User: The target is ferredoxin: MVIITLQRDKCIGCNYCAEFAPEFFRMSKKDGKSVLLKSKDKKGFHTFKTPIPDAFEPCEKAAKACPVNIIDVKTT

The starting nanobody, numbered sequentially along its chain, is: QVQLVESGGGSVQPGGSLRLSCVVSGYTDDNYGMGWFRQVPGKGLEWVSGILIREDLAYYADSVKGRFTISQDNAKNTVYLQMNSLKPEDTAMYYCAARDLRYYRIGSENYWGKGTQVTVSS

Reply: All structures and binding effects here are computed rather than measured, so they may be mistaken.

User: The first round is L52V, in the nanobody's CDR2. What happens?

Reply: Predicted affinity falls. Leu52 rests against the target's Lys64, and with valine the complex cannot be modelled reliably. The shorter side chain may not reach the lysine's hydrocarbon stem. The starting design remains the running best.

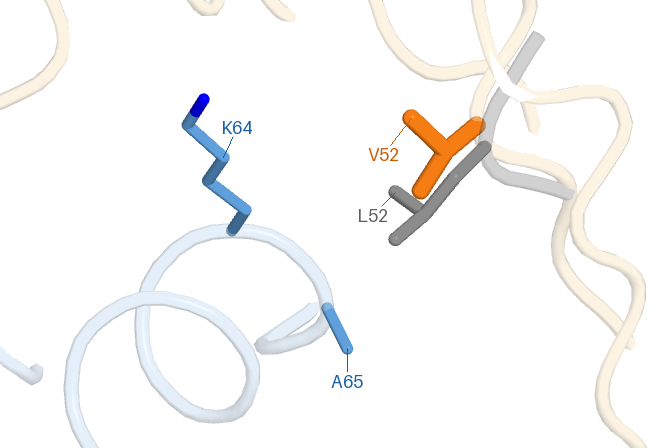
L52V near target Lys64 and Ala65, with the old side chain gray, the new one orange and target residues blue. These views use one predicted model apiece and draw its polar contacts as dashes; some don't hold up in repeat predictions, and the text doesn't count them.

User: What about R105H, in CDR3?

Reply: Predicted affinity is about the same. Arginine and histidine both just graze the target's Asn69 and Asp72, so the positive charge seems to contribute little. Arg105 stays.

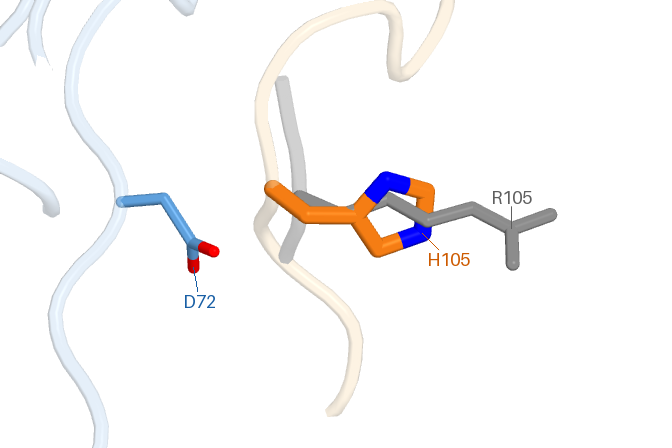
R105H beside target Asp72.

User: And Y59Q, in CDR2?

Reply: Predicted affinity hardly moves, so Tyr59 is kept. The tyrosine lies against the target's Tyr16 and Ala65 and hydrogen-bonds to the Ala65 backbone. Glutamine preserves that bond and the Tyr16 contact, which may explain the tolerance, although the Ala65 packing goes, as does the backbone bond from binder Gly107 to target Asn69.

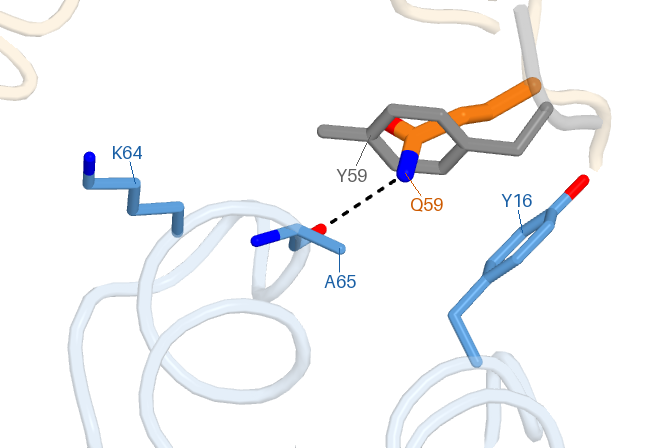
Y59Q with target Tyr16, Lys64 and Ala65.

User: What does L52F do together with S108Y, in CDR3?

Reply: The pair is expected to hurt and is dropped. Originally, Leu52 touches the target's Lys64 and the Ser108 backbone bonds to its Asn69, but the variant has no dependable placement. The larger rings may crowd the interface, though neither can be blamed individually.

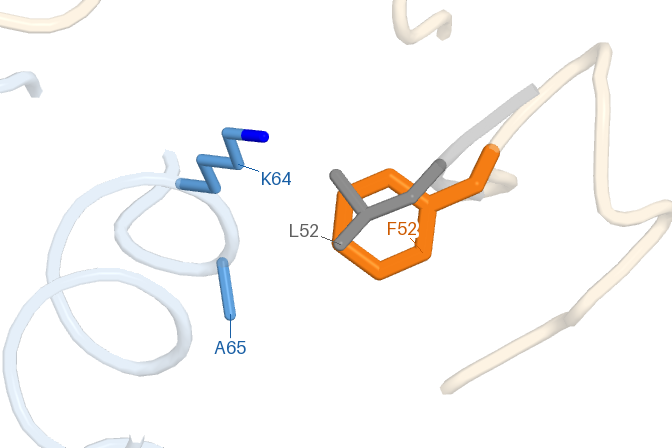
L52F near target Lys64 and Ala65.

User: Next is R99Q, in CDR3.

Reply: Predicted affinity falls sharply. Arg99 hydrogen-bonds to the target's Asn69 and to the backbone of Lys64 and Cys66. With glutamine, no reliable binding geometry emerges. Backbone carbonyls attract a long, positively charged donor, and the shorter, neutral amide probably cannot fill that role. Arg99 stays.

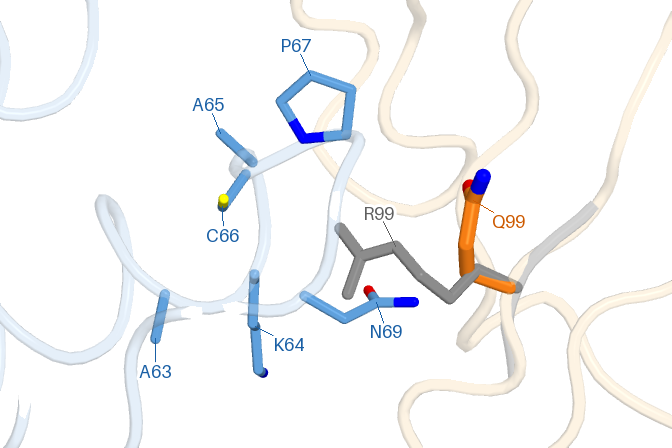
R99Q laid onto the earlier design's pose, with target Ala63 to Pro67 and Asn69.

User: How do L57M and Y59I, both in CDR2, fare?

Reply: They leave predicted affinity roughly level and are not adopted. Methionine covers the target's Phe20 as leucine does. Isoleucine still meets its Tyr16 and Ala65 but cannot make tyrosine's hydrogen bond, and the binder's framework Trp47 loses touch with Tyr16. Nonpolar coverage may be sufficient here.

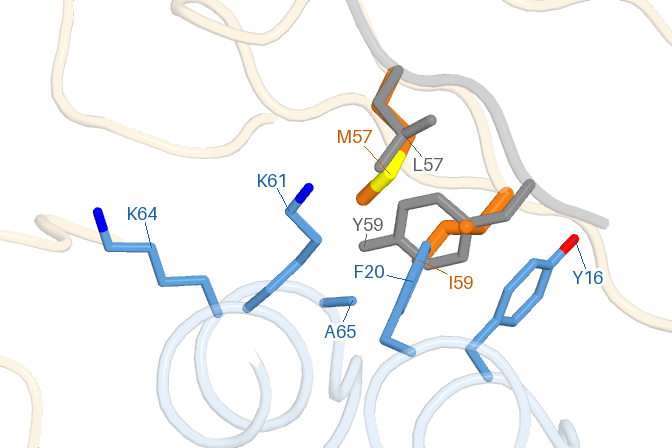
L57M and Y59I with target Tyr16, Phe20, Lys61, Lys64 and Ala65.

User: What about R105S?

Reply: No real change in affinity is predicted. Serine, like arginine, only brushes the target's Asn69 and Asp72, again suggesting a peripheral position. The starting design is still the running best.

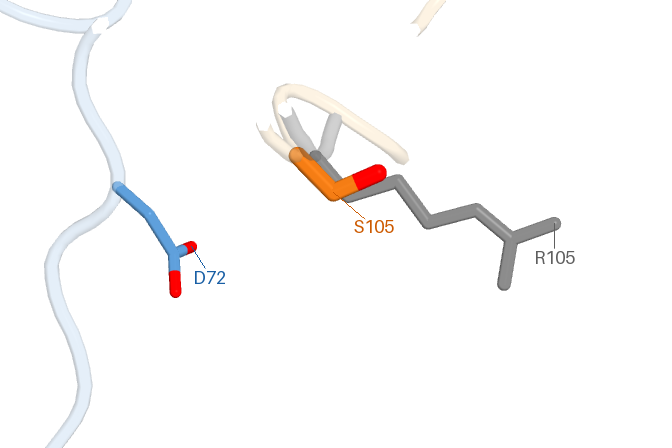
R105S beside target Asp72.

User: What happens with G33K, in CDR1?

Reply: Predicted affinity rises, and this becomes the running best. Gly33 has no lasting contact with the target, whereas lysine hydrogen-bonds to Asn69 and the backbone of Lys64 and Cys66, the site Arg99 already uses. The binder's Arg99 gives up its bond to Lys64, and Ser108 its bond to Asn69. Lysine's ammonium group may simply be better placed to serve these acceptors.

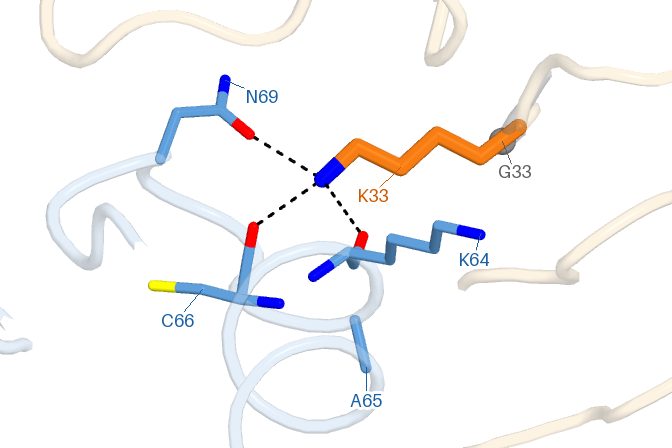
G33K with target Lys64, Ala65, Cys66 and Asn69.

User: On that design, what does E55D in CDR2 do?

Reply: Predicted affinity is essentially unchanged. Glu55 forms a salt bridge with the target's Lys64, while the shorter aspartate holds no steady contact. Its negative charge may still attract the lysine from a distance. Glu55 is retained.

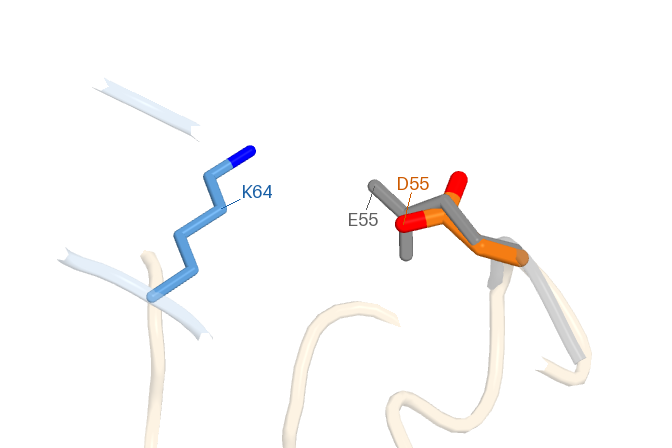
E55D near target Lys64.

User: And N110Y, in CDR3?

Reply: This substitution is expected to help, and it joins the running best. Asn110 hydrogen-bonds to the target's Asn69. Tyrosine instead bonds to the Pro67 backbone and lies against Pro67 and Asn69. Aromatic rings pair well with proline, so the gain plausibly comes from covering more surface while still making a polar link.

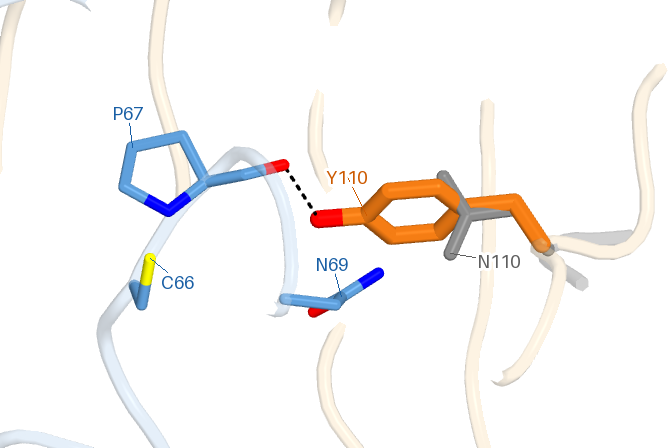
N110Y with target Cys66, Pro67 and Asn69.

User: The next round is K33P.

Reply: Predicted affinity is far lower, and the complex has no trustworthy model. Proline cannot donate the hydrogen bonds that Lys33 makes to the target's Lys64, Cys66 and Asn69. Since glycine is workable here in the starting design, proline may also distort the binder's backbone. Lys33 stays.

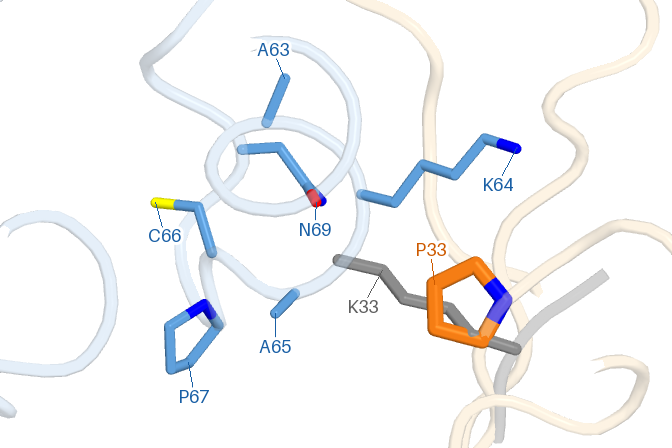
K33P laid onto the earlier design's pose, with target Ala63 to Pro67 and Asn69.

User: What about R99T with Y104L, both in CDR3?

Reply: Predicted affinity is higher, and both enter the running best. Arg99 touches and bonds to the target's Asn69, which threonine only skims. Tyr104 sits against the target's Ala63, whereas leucine meets Lys64 and Asn69. The binder's Tyr110 loses its Asn69 contact. With Lys33 serving the backbone site, arginine is probably dispensable, but the credit cannot be divided between the substitutions.

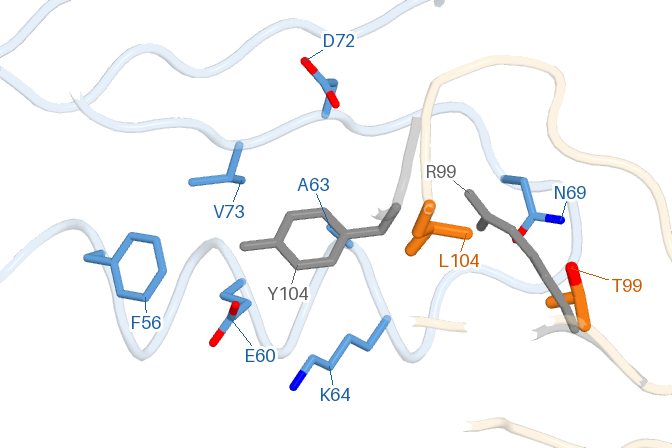
R99T and Y104L with target residues including Ala63, Lys64 and Asn69.

User: How does Y59I do alongside L101F, in CDR3?

Reply: Predicted affinity holds about steady, so neither is carried forward. Ile59 loses the hydrogen bond to the target's Ala65 but adds Phe20 to its Tyr16 and Ala65 contacts. Phe101 leans on target Lys64 as leucine does. Elsewhere, binder Tyr110 regains Asn69, while Trp47 loses target Cys14 and Leu104 loses Lys64. These shifts may cancel out.

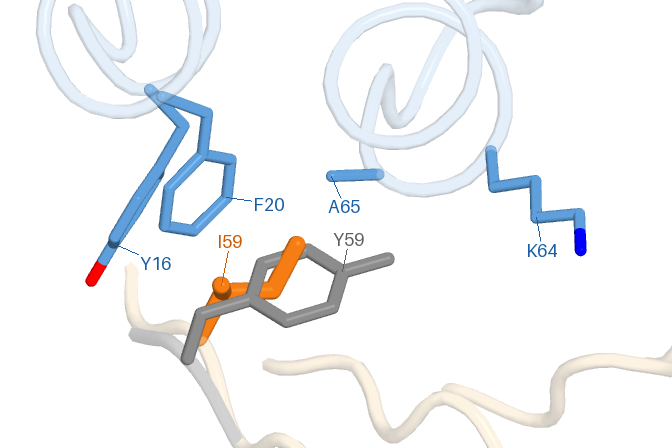
Y59I with target Tyr16, Phe20, Lys64 and Ala65.

User: What does E55S do?

Reply: It lowers predicted affinity and is set aside. The salt bridge to the target's Lys64 disappears, and serine finds no stable partner. Aspartate also loses the bridge in its round, without a penalty, which suggests that nearby negative charge matters more than direct pairing.

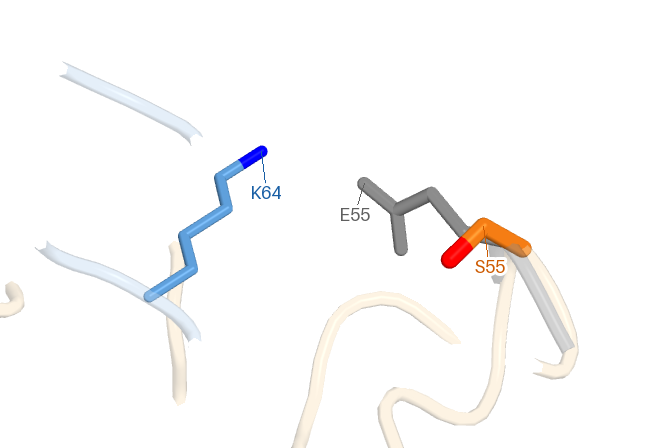
E55S near target Lys64.

User: And I106F, in CDR3?

Reply: Predicted affinity falls steeply, so Ile106 stays. Isoleucine nestles among the target's Thr5, Gln7, Phe45, Ile70, Ile71 and Asp72. Phenylalanine touches the same residues, though binder Leu104 slips off target Lys64. The contacts alone do not explain so large a loss, but the rigid ring may fit poorly and displace the loop.

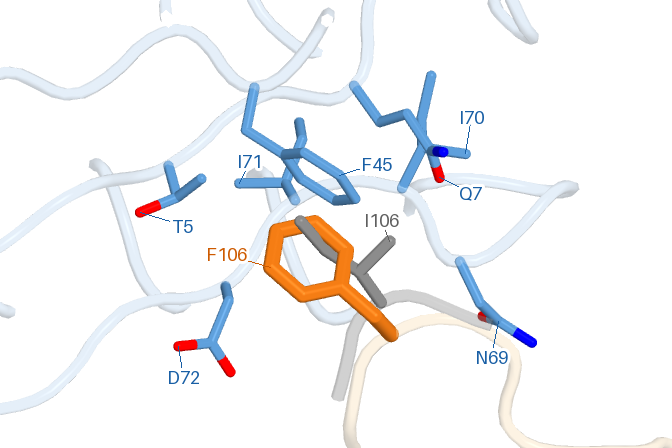
I106F with target Thr5, Gln7, Phe45 and Asn69 to Asp72.

User: What about I106N?

Reply: Asparagine is expected to hurt and is not kept. It hydrogen-bonds to the backbone of the target's Ile70 and still touches that residue, but gives up the rest of isoleucine's contacts. The new bond apparently cannot repay the lost hydrophobic packing.

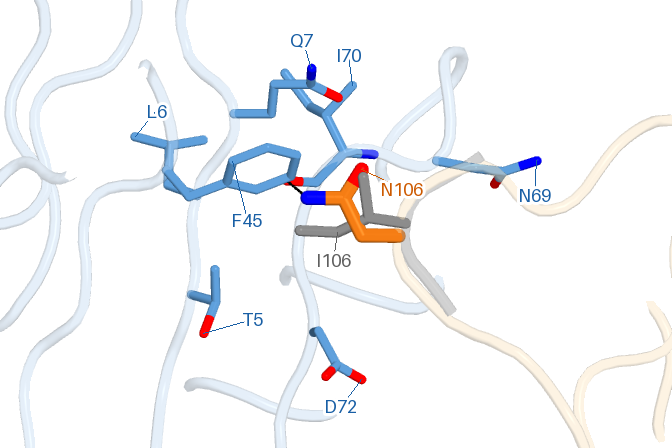
I106N with target residues including Thr5, Phe45, Ile70 and Asp72.

User: What happens with K33Q?

Reply: Predicted affinity is much lower, with no convincing placement on the target. Glutamine can donate hydrogen bonds, but lacks the charge and reach that Lys33 brings to the target's Lys64, Cys66 and Asn69. With threonine at 99, there is also no arginine to take over, which may deepen the loss. Lys33 remains.

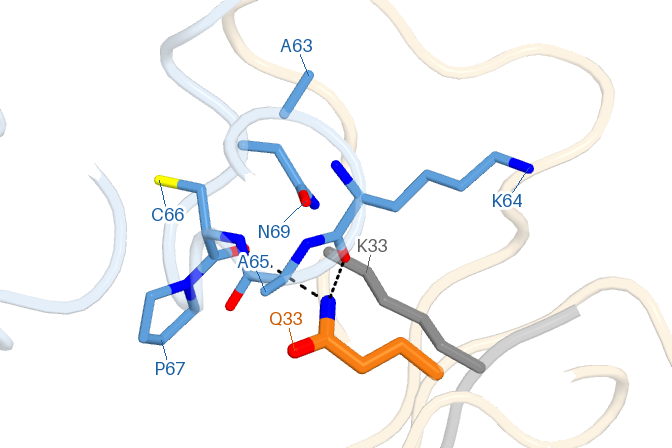
K33Q laid onto the earlier design's pose, with target Ala63 to Pro67 and Asn69.

User: How about L57Y together with L104M?

Reply: Together they reduce predicted affinity, so both leucines stay. Tyr57 keeps the contact with the target's Phe20. Met104 still touches its Asn69 but no longer Lys64. That lost packing could be the cause, although the bulkier, more polar tyrosine cannot be ruled out.

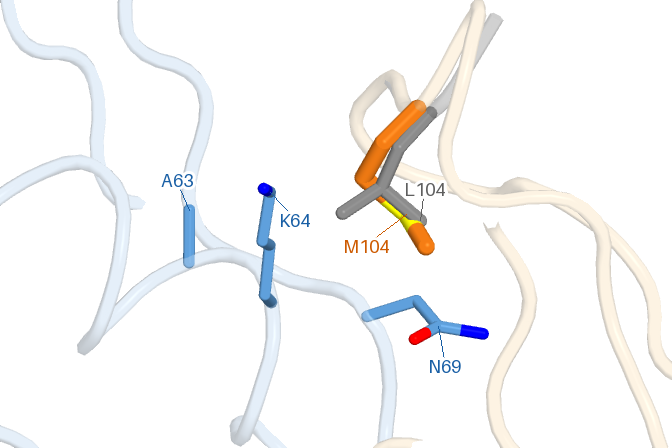
L104M with target Ala63, Lys64 and Asn69.

User: And L52S?

Reply: Predicted affinity falls, and the running best is unchanged. Serine loses leucine's contact with the target's Lys64. The neighbors shift too: binder Leu57 leaves target Phe20, while Tyr59 picks up Phe20 and loses its bond to Ala65. Taken with the valine result, this suggests that leucine's reach both covers the lysine and steadies CDR2.

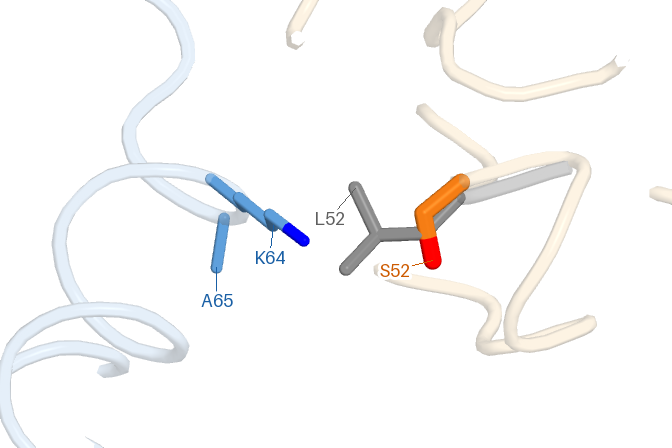
L52S near target Lys64 and Ala65.

User: Which design is best overall?

Reply: The one carrying G33K, R99T, Y104L and N110Y, whose predicted affinity is far higher than the start's and whose interface is modelled with confidence.

Its sequence is: QVQLVESGGGSVQPGGSLRLSCVVSGYTDDNYKMGWFRQVPGKGLEWVSGILIREDLAYYADSVKGRFTISQDNAKNTVYLQMNSLKPEDTAMYYCAATDLRYLRIGSEYYWGKGTQVTVSS

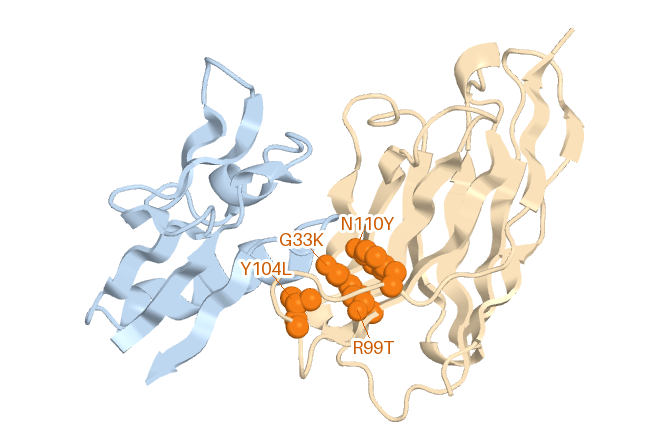
The final complex, with the target pale blue, the binder pale orange and side chains that differ from the start as orange spheres.

User: What does this target want from a binder?

Reply: The predictions favor a long, positively charged donor aimed at the target's Asn69 and the backbone of Lys64 and Cys66, best supplied here by the binder's Lys33. They also favor a branched aliphatic residue, Ile106, in the patch around target Phe45 and Ile70, and Tyr110 against target Pro67. The target's Lys64 suits nonpolar neighbors, as with Leu52, Leu101 and Leu104, plus a negative charge at binder position 55.

The binder's Trp47, Leu57 and Tyr59 cover the surface around target Tyr16 and Phe20, while the backbones of Gly107 and Ser108 hold target Asn69. Positions 59 and 105 tolerate the changes tried, and 99 can be small once Lys33 is present.

The predictions argue against leaving the backbone site without a charged donor, putting proline or glutamine at 33, using phenylalanine or asparagine at 106, shrinking Leu52, or removing the charge at 55.